Designing a minibinder against methionine--tRNA ligase

This site on methionine--tRNA ligase mixes charge with grease. Lysines and an arginine lie among methionines, leucines and backbone groups, mostly on loops, so a binder has to accommodate long, flexible cations while covering the nonpolar surface between them. Nothing here is measured in a lab: the structures and the verdict on each trial are all computed.

Target: MEYVDFQTFSKIDLRVGKIIEAEDVPNSRKLIKVIVDLGPLGKRQILSGIKKWYRPEELVGKTVVVVANLKPKKMANLESQGMILMAEEKEGEKPVFIAPIEPVAPGSKIY

Starting binder, 78 residues: NPIESVEVVDMLGVVVITVTLKDPLSKADIAELAADLNEAARAEKGNDIELYLYIKQDGKTITVVYSEDDGEPSVEEQ

Here is the predicted structure of the unmutated complex.
């Protein structure tokens, strides 16, 4: 197990978001494109490798946790502007979303 | 060594590798590099990944996509 110090952890900007749009990515067997509302930080287009387990229509309205300061990356001729955090009990099994236990506004800081 | 930098991102089996070259490679050498990177990525991360390679030289980007472990890649130059 490798430790990180608090200064390293604090560089990661984690925010609550709400998925407001979702659709399959053409010509990708893994990617779904979502638009996530981060409140005051605006909306983000995020590509997530969850197509095997999720349909776009079931994602709209979900509250999620976003890494808001991940460098943008291009995939499938689209740009991904962050990353949605997921949890899995076992490698290769259905990843599940992480959300606040109680409602908070989109854009709320996570620490 | 023609490689200036390599950046790797892995998001739930969607892997993005960006390679910046300091010395231009031929089309054939780029194809060989891409195949080697695909093999190495699957050896480390498993065969069920979708791999996006962005190979940058001379202000151009060659995009190589490996959707399956033993399928032919799609290749595009921009």
């Amino acid at each position: 197990m490798e430790y990180v110090d608090f200064q390293t952890f604090s560089k990661i900007d984690l925010r609550v978001g709400k998925i407001i749009e979702a659709e399959d990515v053409p010509n990708s067997r893994k990617l779904i494109k979502v638009i996530v509302d981060l409140g005051p930080l605006g909306k983000r287009q995020i590509l997530s490798g969850i197509k095997k387990w999720y349909r776009p229509e079931e994602l709209v309205g979900k509250t999620v946790v976003v890494v808001a300061n991940l460098k943008p990356k291009k995939m499938a001729n689209l740009e991904s502007q962050g990353m949605i955090l997921m949890a899995e009990e076992k490698e290769g099994e259905k990843p599940v979303f992480i959300a606040p236990i109680e409602p908070v506004a989109p854009g709320s800081k996570i620490y | 060594n023609p490689i200036e930098s390599v950046e790797v991102v892995d998001m739930l089996g969607v892997v993005v590798i960006t390679v910046t070259l300091k010395d231009p490679l031929s089309k054939a050498d780029i194809a060989e590099l891409a195949a080697d990177l695909n093999e190495a990525a699957r050896a480390e991360k498993g065969n069920d990944i979708e791999l996006y390679l962005y190979i940058k030289q001379d202000g151009k980007t060659i995009t190589v996509v490996y959707s399956e472990d033993d399928g032919e890649p799609s290749v595009e130059e921009q």

Each trial makes its swaps in the incumbent, the best binder so far, and is compared with it. Numbered residues belong to the binder unless marked as the target's.

Trial 1. With M11R, E68Y and E76S, predicted affinity falls. The variant cannot be placed reliably, so only the old contacts offer clues. M11 on strand 1 rests on target M75, loop residue E68 pairs with target R29, and E76 on strand 5 grazes target N77. Adding positive charge near a basic site may be unhelpful.

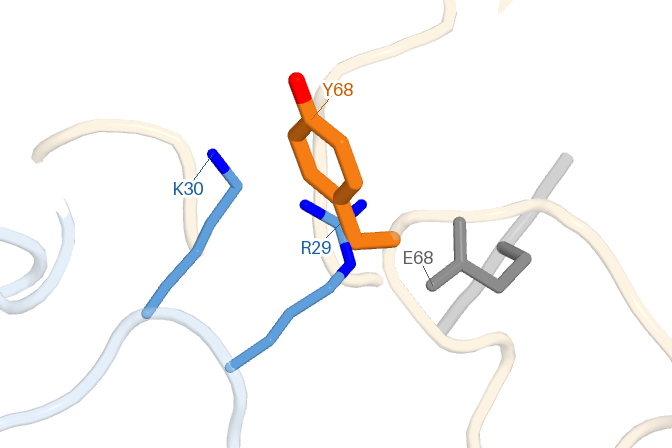
E68Y near target R29 and K30, overlaid on the earlier pose, with the old side chain gray, the new one orange and the target blue. Here and below, any dashes link polar atoms that lie close in one sampled model; the description keeps to bonds found in a majority of the models.

Trial 2. L12V, V16T and E68Q are disfavored by the calculation, and the binding mode becomes uncertain. The swaps shorten a loop leucine near target G49 and I50, put a hydroxyl where strand 2 meets target M75, and neutralize the partner of target R29. Any could contribute.

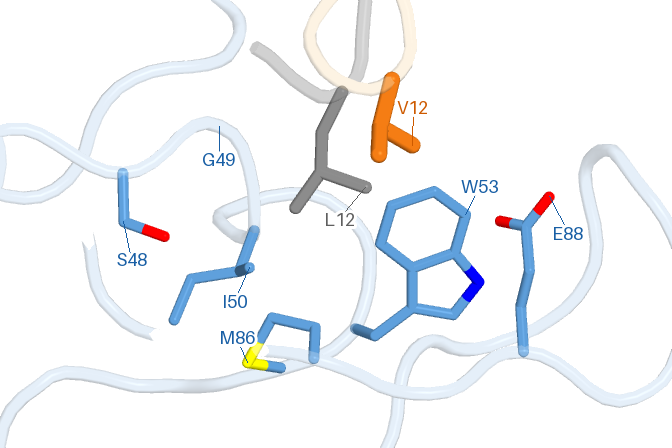
L12V near target G49, I50 and W53.

Trial 3. L12F, V14F and E68K leave predicted binding essentially unchanged, so the incumbent stays. F12 reaches target G49, I50, W53, M86 and P95, while F14 on strand 2 keeps the valine's partners. The salt bridge to target R29 goes, and V16 and Y52 leave target M75. Gains and losses may cancel.

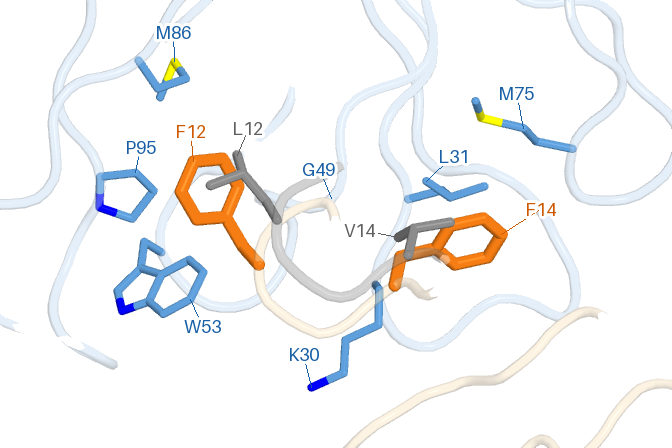
L12F and V14F among target K30, L31, W53, M75 and P95.

Trial 4. E50Q and Y52F, both on strand 3, are predicted to impair binding severely. No dependable complex emerges. In the incumbent, E50 hydrogen-bonds to target S28 and the backbone of target R29, while Y52 covers target M75 and A76. Phenylalanine keeps the ring, so I suspect the lost carboxylate, a better acceptor than an amide.

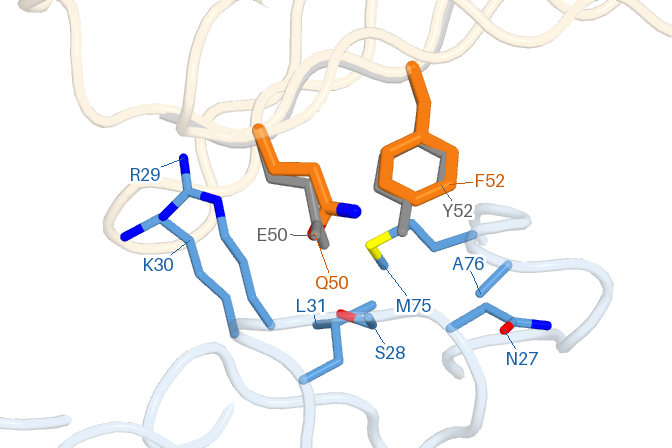
E50Q and Y52F near target S28, R29, M75 and A76, overlaid on the earlier pose.

Trial 5. Predicted affinity rises with V9M and Y54E, making this the incumbent. The longer M9 on strand 1 lies against target K73, which also gains a hydrogen bond from T18. On strand 3, E54 gives up the tyrosine's packing and its hydrogen bond to the backbone of target K74. It only brushes target K73 and K74, but its charge plausibly suits them.

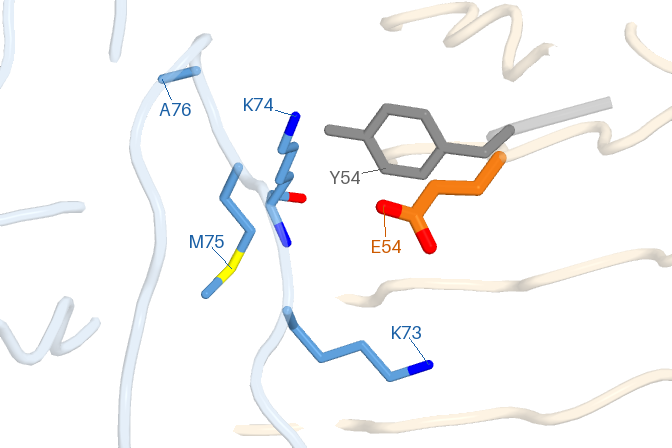
Y54E beside target K73 and K74.

Trial 6. E7Q, E50D and E54D are expected to reduce affinity sharply. The pose is unresolved. Q7 cannot keep strand 1's salt bridge to target K73, and both aspartates retain charge but lose reach, which could matter for the hydrogen bonds at position 50.

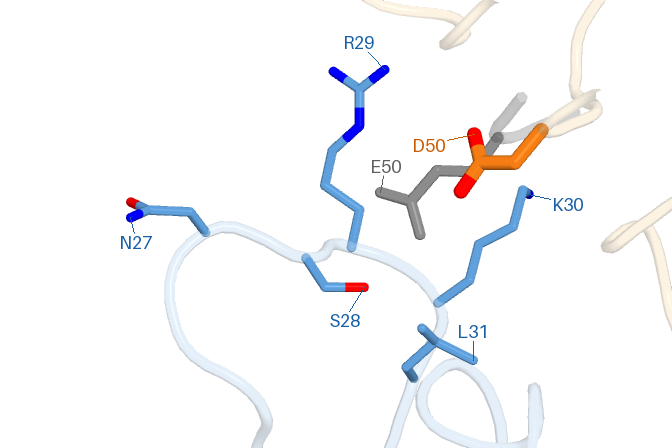
E50D beside target S28, R29 and K30.

Trial 7. For L12F, E50M and E54R, predicted binding is greatly reduced, with no trustworthy placement. F12 was tolerated in trial 3, which points toward the other swaps: methionine cannot reproduce E50's hydrogen bonds, and arginine brings like charge toward target K73 and K74.

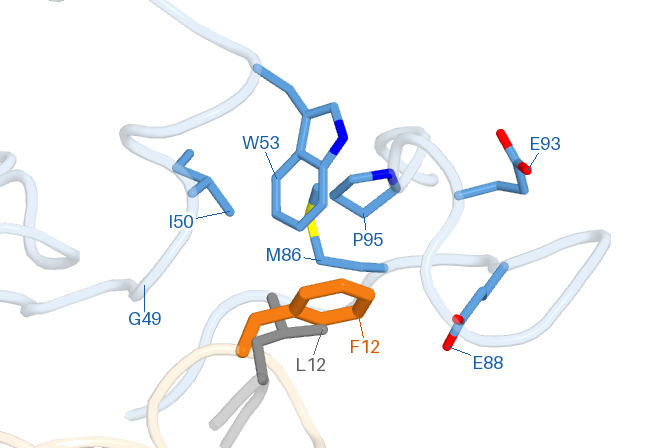
L12F near target G49, W53 and P95.

Trial 8. T61S, T63L and E76T are favored by the calculation and carried forward. On strand 4, L63 now leans on target K74, presumably along its aliphatic stem, while S61 only skims it. T76 lets go of target N77. Elsewhere, V65 gains target A76, and V16 contacts target K73 as M9 and T18 withdraw. The leucine is an attractive explanation, though it is not isolated.

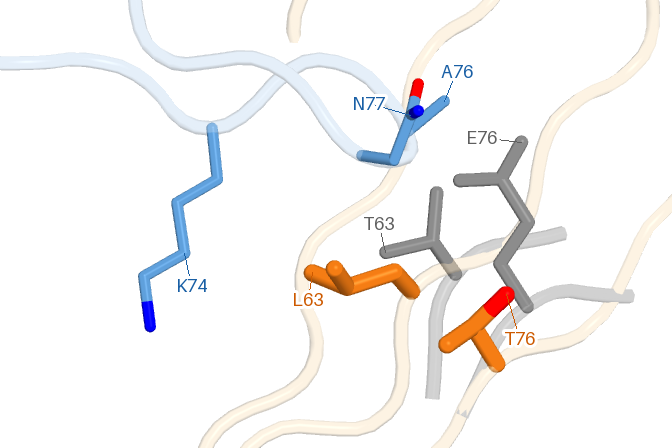
E76T and T63L near target K74, A76 and N77.

Trial 9. M9S and E68S make no real difference to predicted affinity and are not kept. M9 is by now peripheral, and S68 gives up the salt bridge to target R29 while Y52 gains target A76. As in trial 3, that ion pair looks dispensable.

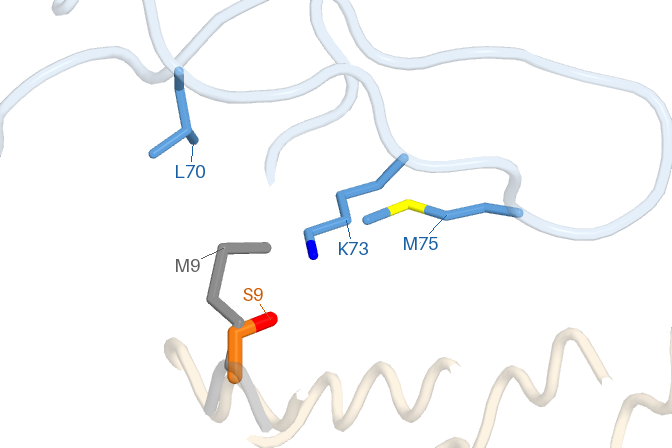
M9S near target L70, K73 and M75.

Trial 10. Predicted affinity falls steeply with M9F, E50H and E54I. The binder finds no convincing orientation. Besides adding bulk on strand 1, the swaps remove two carboxylates: E50 at the target's S28–K30 loop, and E54, which in this incumbent forms a salt bridge with target K74.

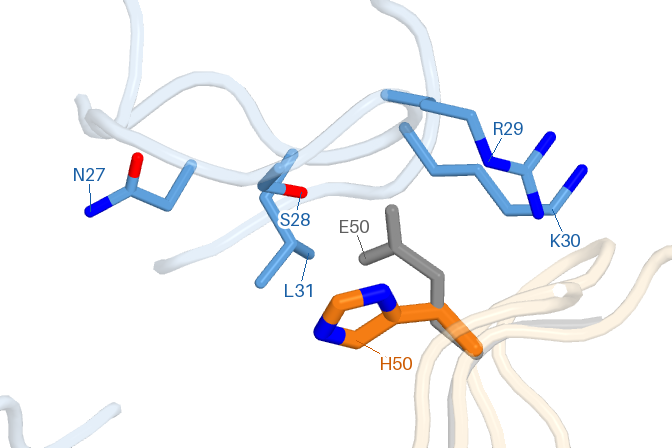
E50H near target S28, R29 and K30, overlaid on the earlier pose.

Trial 11. E7I, L12I and Q78H are strongly disfavored by the calculation. I7 loses salt bridges to target K71 and K73, and H78 on strand 5 loses a hydrogen bond to target K74. I12 keeps target W53 and P95 but leaves target G49, and M11 slips off target M83. The lysines' lost partners seem a likely cost.

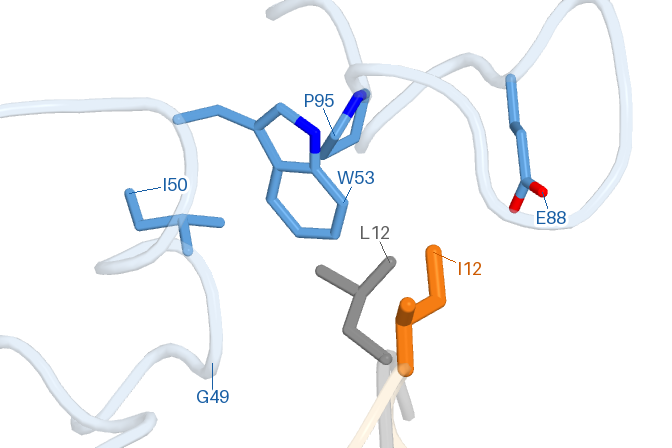
L12I near target G49, W53 and P95.

Trial 12. L12I, V14I and E50D are predicted to impair binding heavily. Both isoleucines still pack against the target, and D50 even forms a salt bridge with target R29. However, the hydrogen bonds to target S28 and the backbone of target R29 vanish, suggesting that charge alone cannot replace glutamate's geometry. I12, shared with trial 11, may also hurt.

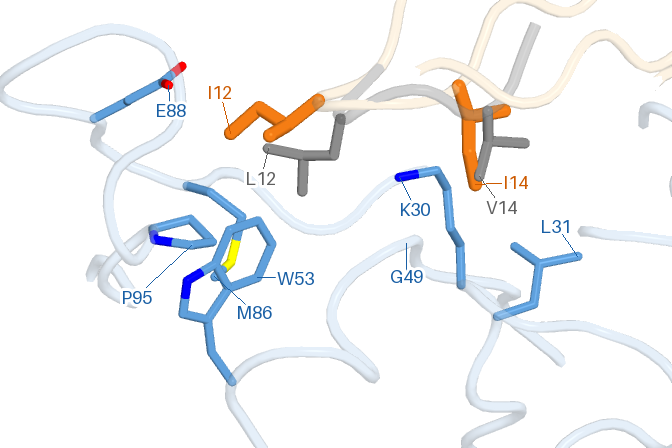
L12I and V14I among target K30, L31, G49, W53 and P95.

Trial 13. With I49A, E54R and L63N, predicted binding is reduced. A49, in a loop, gains a backbone hydrogen bond to target R29, but target K74 fares badly: R54 replaces its salt bridge with like charge, N63 shifts to target A76, and Q78's hydrogen bond disappears. Those losses probably outweigh the gain.

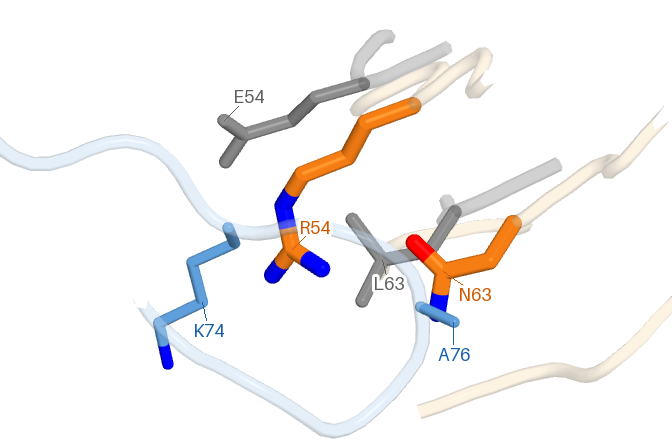
E54R and L63N beside target K74 and A76.

Trial 14. V6I and V16A leave predicted affinity about level, and the incumbent stands. Position 6 on strand 1 has no lasting target contact either way. A16 loosens the packing against target K73 and M75, perhaps offset by new hydrogen bonds from T18 and the E7 backbone to target K73.

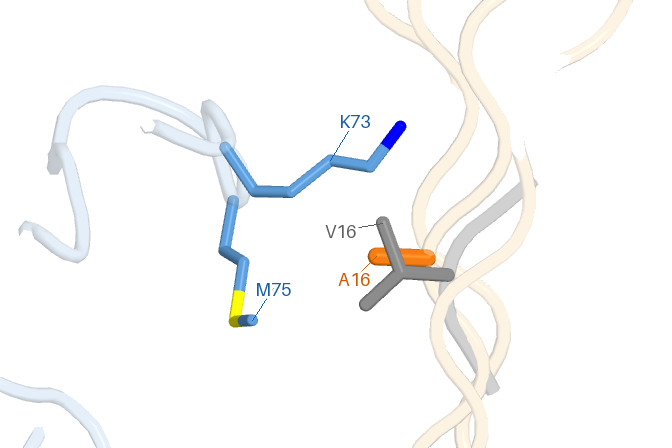
V16A beside target K73 and M75.

Trial 15. V16Q, E50H and V65L are expected to reduce affinity greatly, and the docking is again uncertain. E50's carboxylate is removed, a polar amide replaces the valine facing target M75, and strand 4 gains bulk at target A76. Their separate costs are unknown.

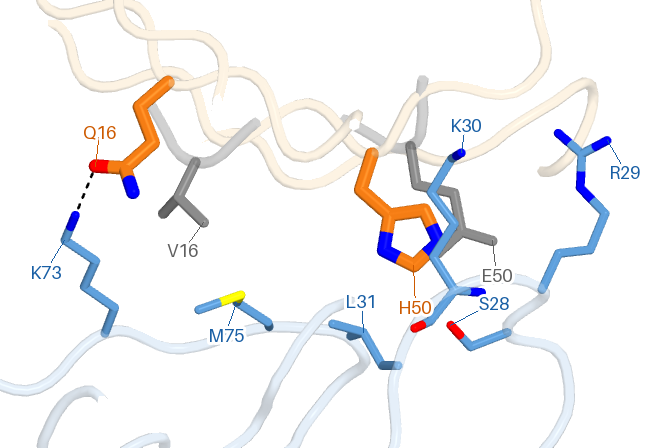
E50H and V16Q near target S28, R29, K73 and M75.

Trial 16. D10A, V65S and S67G are predicted to improve binding and become the incumbent. None of the new residues, on strand 1, strand 4 and a loop respectively, holds a steady target contact, so direct contacts do not explain this. Smaller side chains may let the sheet settle: E50 adds a hydrogen bond to the backbone of target K30, Y52 takes over target A76 from V65, and T76 bonds to target N77.

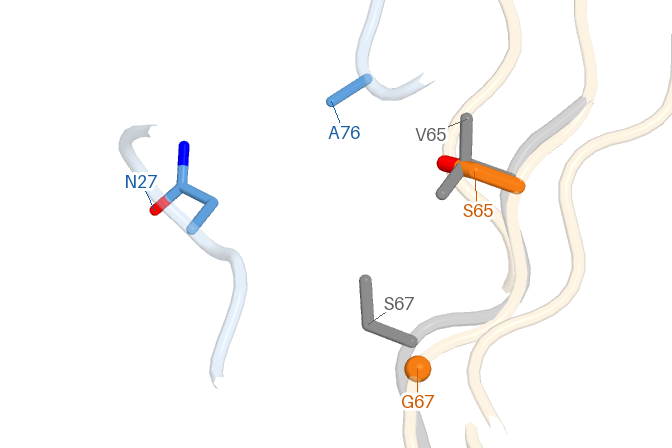
V65S and S67G near target N27 and A76.

Trial 17. Predicted affinity falls with L63W and E68Y. W63 still meets target K74, while Y68 leaves target R29 for target N27, S28 and A76. Despite these new contacts, the hydrogen bonds from T76 to target N77 and Q78 to target K74 are lost, so the large rings may displace strand 5.

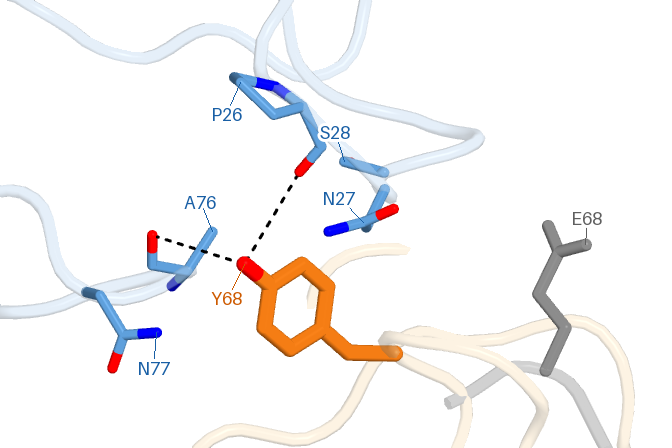
E68Y near target N27, S28 and A76, with the old binder overlaid on the new pose.

The best design comes from trial 16 and carries V9M, D10A, Y54E, T61S, T63L, V65S, S67G and E76T. Its interface is modelled with confidence, and its predicted binding is far better than the start's.

Final binder: NPIESVEVMAMLGVVVITVTLKDPLSKADIAELAADLNEAARAEKGNDIELYLEIKQDGKSILVSYGEDDGEPSVTEQ

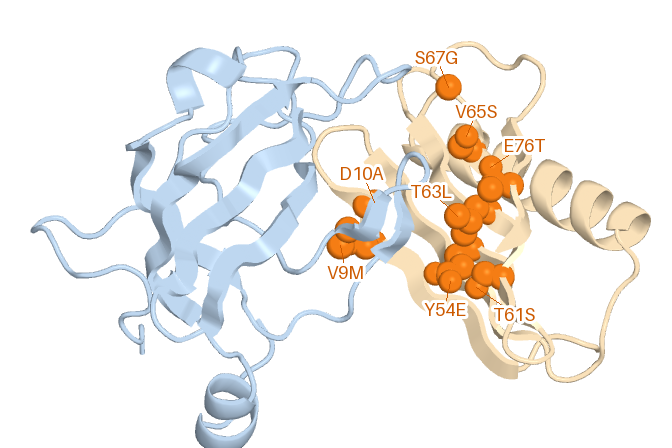
The final complex, with the target pale blue, the binder pale orange and changed side chains as orange spheres.

The predictions favor, above all, glutamate at position 50, hydrogen-bonded to target S28 and the backbone of target R29 and K30. Every variant replacing it fares far worse, although each carries other swaps too. The target's lysines appear to want acids or hydrogen-bond acceptors alongside nonpolar cover: D48 for target K30, E7 for target K73, and E54, L63 and Q78 for target K74. E68's salt bridge to target R29 seems optional.

Between the charges, the favored design packs M11 against target M83, L12 against target G49 and P95, V14 against target K30 and L31, V16 against target K73 and M75, and Y52 against target L31, M75 and A76. Small residues suit positions 65 and 67, and T76 supplies a hydrogen bond to target N77. With less certainty, since the swaps come in groups, the calculations argue against arginine at 54, β-branched residues at 12, polar residues at 16, and large rings at 63 and 68.